The binder covers a long, largely hydrophobic face of a WXG100 family type VII secretion target, where helices display leucines and aromatic rings. Two binder helices lie along this surface. All structures and outcomes here are computed, so real binding may differ.

Target sequence: MPQAIGDPDELERFAQSLRHFIDTLNESVNGLNHSFAALGDTWQDAKRARFEEEYAALLQQLRMFESSASDQIPYLLTLAARLRDYLQS

Starting binder: MSDDDKKKELEKILKALYKILEAADALTNAIKTITKDDPDEEYQLEPQLNGFLEALKEFIKEVEEALKS

Predicted complex (target, then binder):
Amino acid sequence: MPQAIGDPDELERFAQSLRHFIDTLNESVNGLNHSFAALGDTWQDAKRARFEEEYAALLQQLRMFESSASDQIPYLLTLAARLRDYLQS
Amino acid sequence: MSDDDKKKELEKILKALYKILEAADALTNAIKTITKDDPDEEYQLEPQLNGFLEALKEFIKEVEEALKS
Repeated sequence: MPQAIGDPDELERFAQSLRHFIDTLNESVNGLNHSFAALGDTWQDAKRARFEEEYAALLQQLRMFESSASDQIPYLLTLAARLRDYLQS
Repeated sequence: MSDDDKKKELEKILKALYKILEAADALTNAIKTITKDDPDEEYQLEPQLNGFLEALKEFIKEVEEALKS
């Protein structure tokens, strides 16, 4: 968790950076899944089995990070809104 | 099934992996920006992001090697 930086615009920019990463991740994973399915139609040897194992491990790490990052976005936006309300009062 | 079709799909995979890497690098820079005023602050997601980056870089190497063969 970032400590209070006192600037709601910076918190929103960081939340936007997390959102952009998650959106890029989702788009790219969809593409990866399609290409891996197509690869199975063209590549049927023992090296393919190794690639599938490594891809599954990578996806597990992606899902863990995405879940954690997605939890941070509403927290950061709520914090930014509360800081704005404080600064305007 | 052709060797050209395999290489075509591996190239698509590599492009997608590099897009994820670029986004992760941008997020790394955003984390450095938000934590720069408190050098003792560790952003909670940094260890997970670093672990993912290492795994991603290793998998990119494997795809590049497969394209060479």

Every edit is to the binder, and each variant is built on and compared with the incumbent, the best design so far.

What is the verdict on Ser2 to Thr, Lys6 to Ile, Glu9 to Ile and Glu41 to Gln? Prediction: strongly detrimental. Ile6 still meets target Trp43, Ile9 replaces a hydrogen bond to target Ser35 with packing, and Gln41 only grazes target Gln3. Position 2 stays off the interface. These modest changes hardly explain the drop.

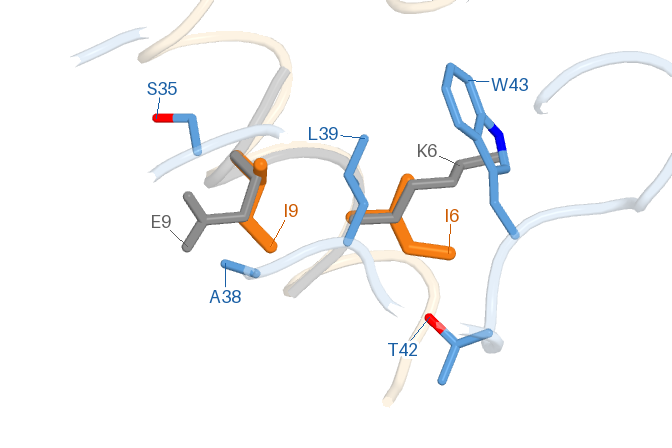
Glu9 to Ile and Lys6 to Ile near target Ser35, Leu39 and Trp43, with old side chains gray, new ones orange and target residues blue. Throughout, dashed lines are the polar contacts of just the one model drawn; a bond that most other predictions lack is treated as absent in the text.

Does the variant with Glu41 to Val, Gln48 to Ile and Phe59 to Arg bind worse than the incumbent? Prediction: yes, far worse. No reliable pose emerges. Phe59 normally nestles among target Phe36, Phe51, Tyr55 and Leu58, where burying a charge is probably costly. Ile48 also cannot reproduce glutamine's hydrogen bond to target Ser68.

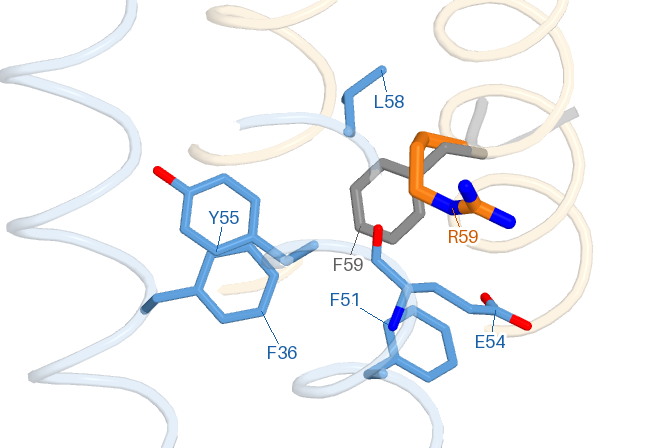
Phe59 to Arg, overlaid on the earlier pose, with target Phe36, Phe51 and Tyr55.

Do Ile34 to Asn, Gln48 to Val, Phe59 to Trp and Ser69 to Gly improve on the incumbent? Prediction: no, a large step backward. Trp59 keeps the same neighbors and position 69 stays free. Val48 loses the bond to target Ser68, while Asn34 puts a polar amide against target Phe14. Either might hurt, as might tryptophan's bulk.

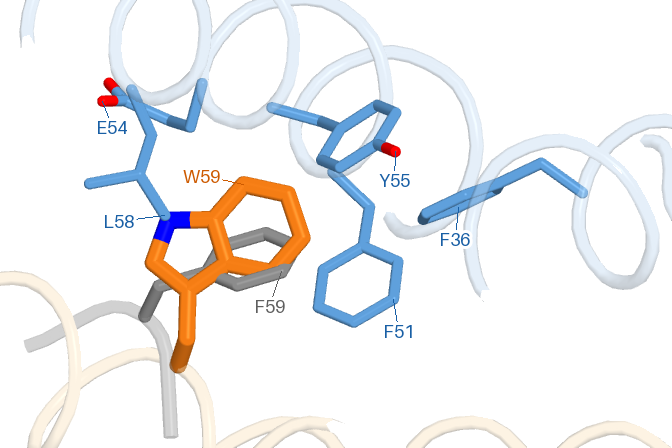
Phe59 to Trp among target Phe36, Phe51, Tyr55 and Leu58.

Is binding lower or higher after Lys12 to Asn, Ile20 to Asn, Ala30 to Leu and Leu49 to Ile? Prediction: lower. Asn20 gains a hydrogen bond to target Ser28, which may not repay placing an amide beside target Leu25. Leu30 keeps target Phe14 and Ile49 adds target Phe21, but binder Ala16 loses target Leu32.

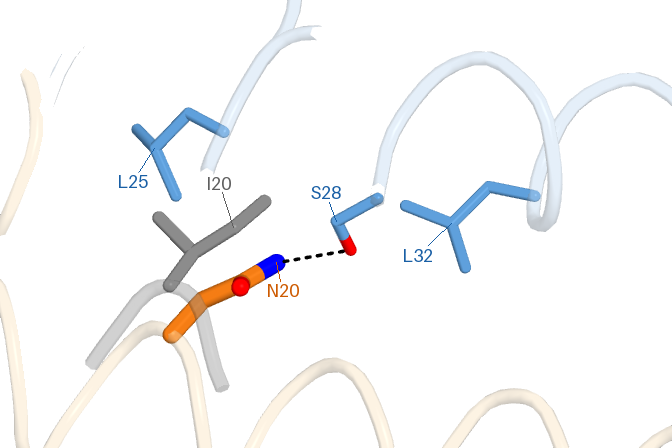
Ile20 to Asn beside target Leu25, Ser28 and Leu32.

What is the verdict on Leu27 to Met, Tyr43 to Lys and Val63 to Thr? Prediction: beneficial. Met27 holds target Ser17, Leu18 and Phe21 but releases Phe65, and Thr63 stays on target Phe51. Lys43 gives up tyrosine's contacts with target Phe14 and Gln72. Meanwhile, binder Ala24 and Leu49 reach target Phe21, and binder Leu45 reaches target Phe14, suggesting that the helices settle more snugly. All three edits carry forward.

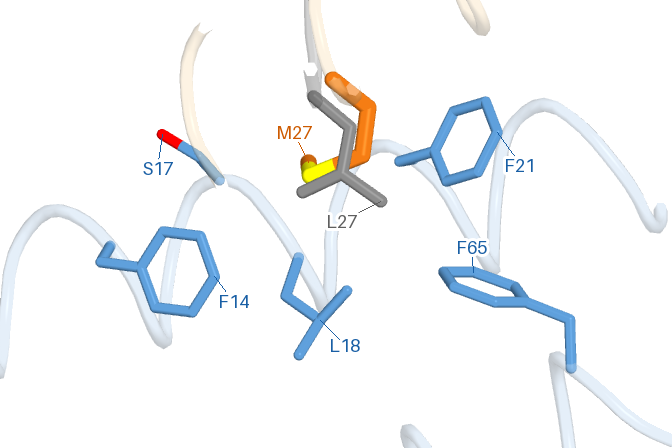
Leu27 to Met near target Ser17, Leu18, Phe21 and Phe65.

Does the variant with Glu9 to Ala, Ile13 to Ala, Phe52 to Leu and Phe59 to Tyr bind worse than the incumbent? Prediction: yes, much worse. The binder adopts another pose, with Tyr59 against target Leu18 and Phe21. The alanines lose the packing along the target's Leu32 to Leu39 stretch. Trimming these side chains and Phe52 may remove the shape that keeps the helices in register.

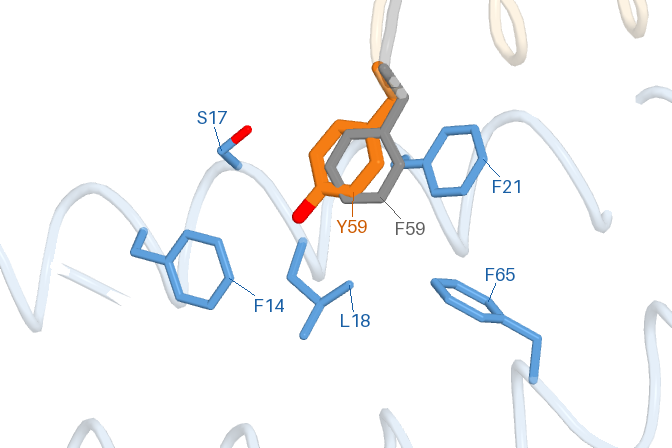
Phe59 to Tyr, with the old binder overlaid on the new pose, near target Leu18 and Phe21.

Do Ala30 to Ile, Phe52 to Trp and Phe59 to Glu improve on the incumbent? Prediction: no, a major setback. Ile30 and Trp52 keep their partners. Glu59 hydrogen-bonds to the backbone of target Tyr55 but loses target Phe36, and binder Leu10 and Thr63 leave target Phe51. A carboxylate among these rings, close to target Glu54, plausibly loosens the cluster.

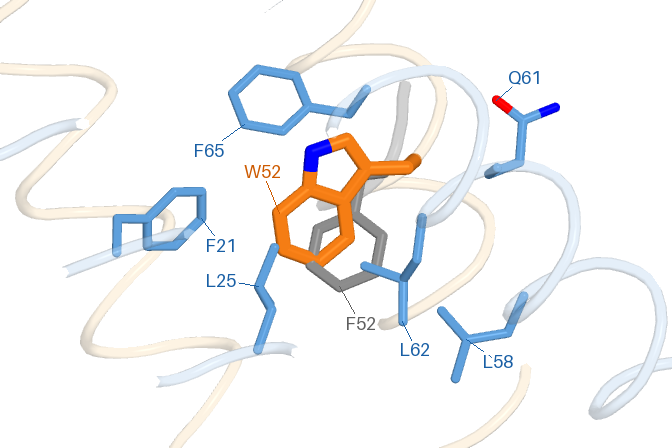
Phe52 to Trp near target Leu25, Leu58, Gln61 and Leu62.

Is binding lower or higher after Ile20 to Met, Leu56 to Phe and Thr63 to Val? Prediction: much lower. Met20 extends from target Ser28 to Leu25 and Leu32, while binder Ala16 loses that Leu32. Phe56 stays on target Leu58, and Val63 on target Phe51. Crowding is possible, but the contacts offer no clear cause.

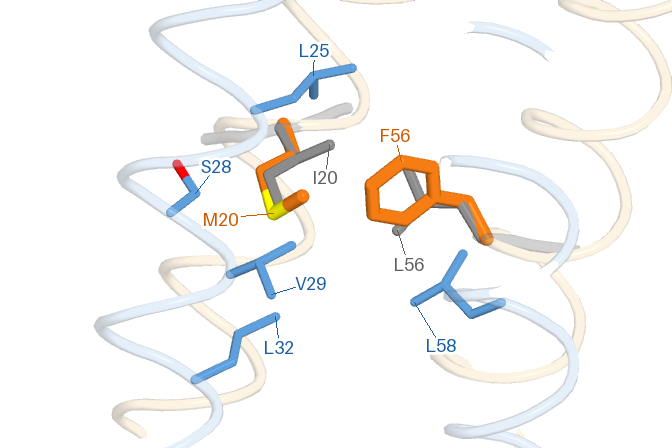
Ile20 to Met and Leu56 to Phe near target Leu25, Ser28, Leu32 and Leu58.

What is the verdict on Asp37 to Ser, Gln48 to His, Leu49 to Glu and Leu56 to Ile? Prediction: detrimental. His48 lacks the bond to target Ser68, Glu49 abandons target Phe21 and Phe65, and binder Leu45 also leaves that Phe65. Ser37 drops target Gln3, and Ile56 only brushes target Leu58. Lost hydrophobic cover is a likely cost.

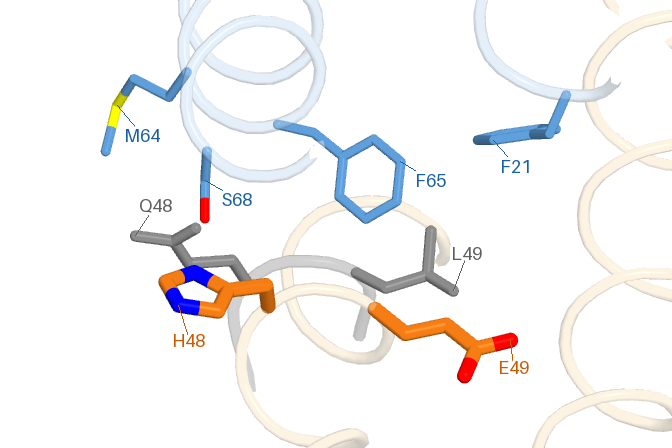
Gln48 to His and Leu49 to Glu near target Phe21, Phe65 and Ser68.

Does the variant with Lys12 to Tyr, Asp37 to Pro, Leu56 to Arg and Ala66 to Leu bind worse than the incumbent? Prediction: yes, considerably worse. The pose shifts, and none of the new side chains keeps steady contact. Arginine may be a poor partner for target Leu58, and proline may constrain the binder's loop.

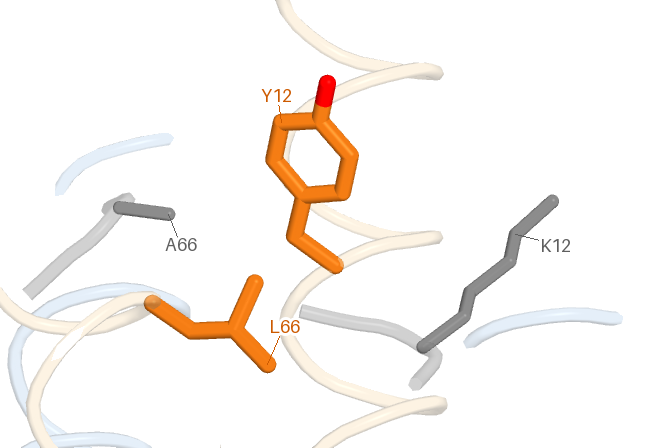
Ala66 to Leu and Lys12 to Tyr, with the old binder overlaid on the new pose and no target residue near enough to draw.

Do Ile13 to Tyr, Ala24 to Ile, Asp37 to Leu and Gln48 to Ile improve on the incumbent? Prediction: no, they fall far behind. The placement is too uncertain to read contacts. In the incumbent, Ile13 fits against target Leu32, Ser35 and Phe36, and Ala24 against target Phe21, so larger groups may not fit. The side chain that bonds to target Ser68 is also gone.

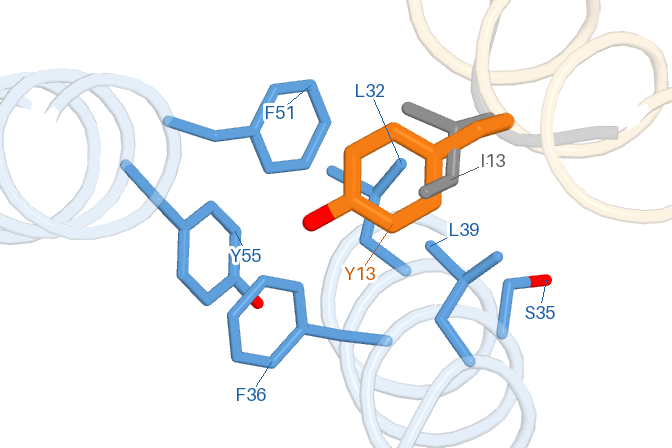
Ile13 to Tyr near target Leu32, Ser35 and Phe36.

Is binding lower or higher after Lys6 to Arg, Ala23 to Leu, Ala55 to Lys and Ala66 to Leu? Prediction: higher. Arg6 stays on target Trp43, and Lys55 makes only glancing contact. Leu23 spans target Phe21 and Thr24, while Leu66 extends beyond target Trp43 to Lys47 and Phe51. The leucines probably fill spare room, though Leu66 made no steady contact in the earlier shifted pose, so context matters. This variant becomes the incumbent.

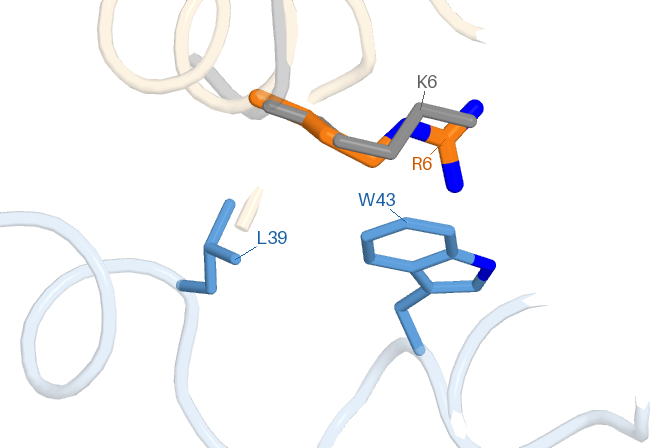
Lys6 to Arg beside target Leu39 and Trp43.

What is the verdict on Arg6 to Asn, Leu10 to Ser and Ala30 to Gly? Prediction: very detrimental. Asn6 leaves target Trp43 for Leu39, Ser10 loses target Phe51, and Gly30 scarcely reaches target Phe14. These shorter residues likely uncover aromatic surface, and glycine can also destabilize a helix.

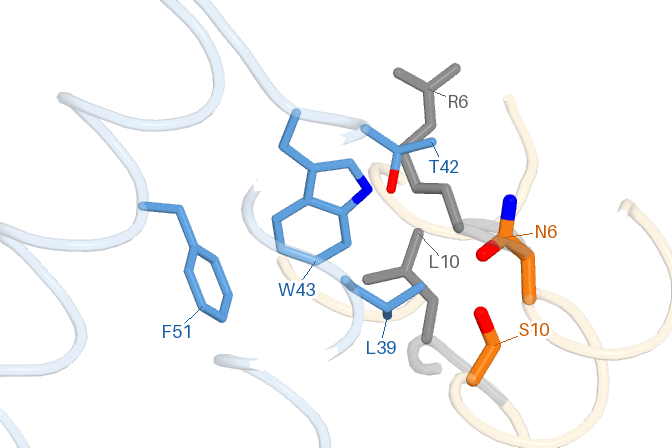
Arg6 to Asn and Leu10 to Ser near target Leu39, Trp43 and Phe51.

Does the variant with Ile34 to Met, Asp37 to Asn, Lys55 to Ala and Glu62 to Met bind worse than the incumbent? Prediction: no, they are comparable. Met34 preserves packing on target Ala4, Leu11 and Phe14, and position 55 remains marginal. Met62 gains target Arg50, Phe51 and Glu54, while Asn37 loses a hydrogen bond to target Gln3. Gains and losses may cancel, and the incumbent stays.

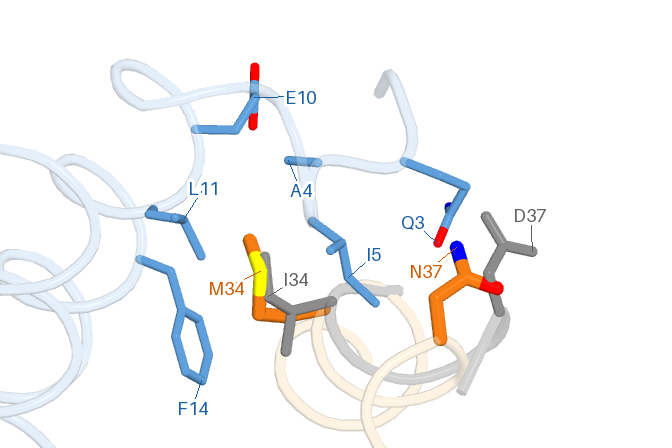
Ile34 to Met and Asp37 to Asn near target Gln3, Leu11 and Phe14.

Do Met27 to Phe, Ile34 to Tyr and Phe52 to Tyr improve on the incumbent? Prediction: no, a steep decline. Phe27 trades target Ser17 for Phe65 and Ala69, and Tyr34 keeps its neighbors. Tyr52 moves off target Leu58 and Leu62 toward Met64 and Phe65. The added bulk and hydroxyl groups may disturb the fit between helices.

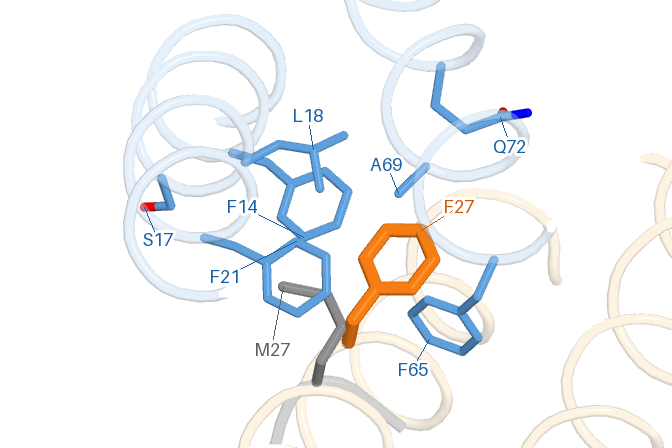
Met27 to Phe among target Leu18, Phe21, Phe65 and Ala69.

Is binding lower or higher after Glu9 to Ile, Ile34 to Met, Asp38 to Val and Phe59 to Met? Prediction: higher. Ile9 packs on target Ser35 as well as Ala38 and Leu39, Met34 keeps target Leu11 and Phe14, and Val38 lets go of target Ile5. Met59 retains target Phe36, Phe51 and Tyr55 while releasing Glu54 and Leu58. Its flexible, nonpolar chain may suit these rings. Ile9 also appeared in a much poorer variant, and no single edit can claim the gain. All four are kept.

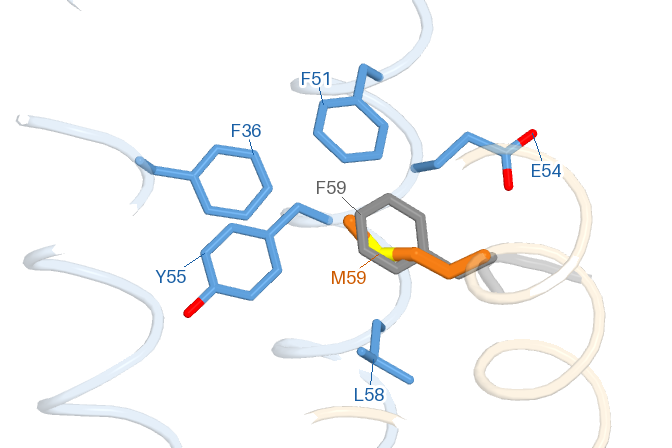
Phe59 to Met among target Phe36, Phe51 and Tyr55.

This variant is the best overall, with a confidently modelled interface and predicted binding far better than the start.

Final binder: MSDDDRKKILEKILKALYKILELADAMTNAIKTMTKDVPDEEKQLEPQLNGFLEKLKEMIKETEELLKS

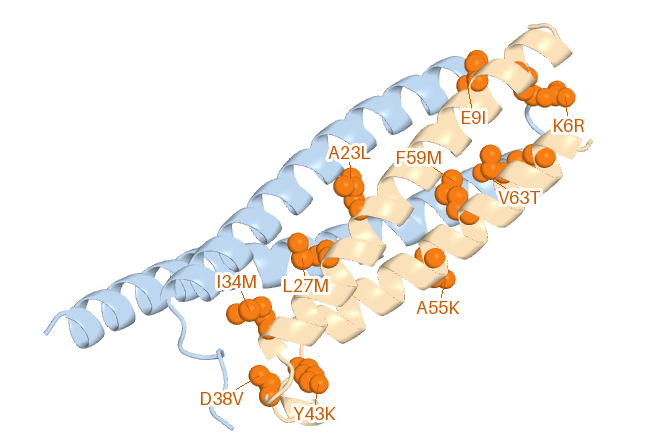
The final complex, with the target pale blue, the binder pale orange and side chains that differ from the start as orange spheres.

The predictions favor continuous, well-fitted hydrophobic cover, although grouped edits leave each position's preference an inference. At one end, binder Leu10, Ile13, Leu66 and Met or Phe at 59 surround target Phe36 and Phe51, while a long basic residue at 6 lies on target Trp43. In the middle, Ile20 meets target Leu25, Leu23 and Met27 cover target Phe21, and Phe52 and Leu56 hold target Leu58. Further along, Ala30 and Ile or Met at 34 rest on target Phe14, Leu45 and Leu49 cover target Phe65, and Gln48 hydrogen-bonds to target Ser68.

The predictions disfavor charge at binder positions 49, 56 and 59, shrinking 10 or 13, replacing Gln48, and introducing larger aromatics at 13, 27, 52 or 59. They lean toward leucines and methionines that fill available space while preserving the pose.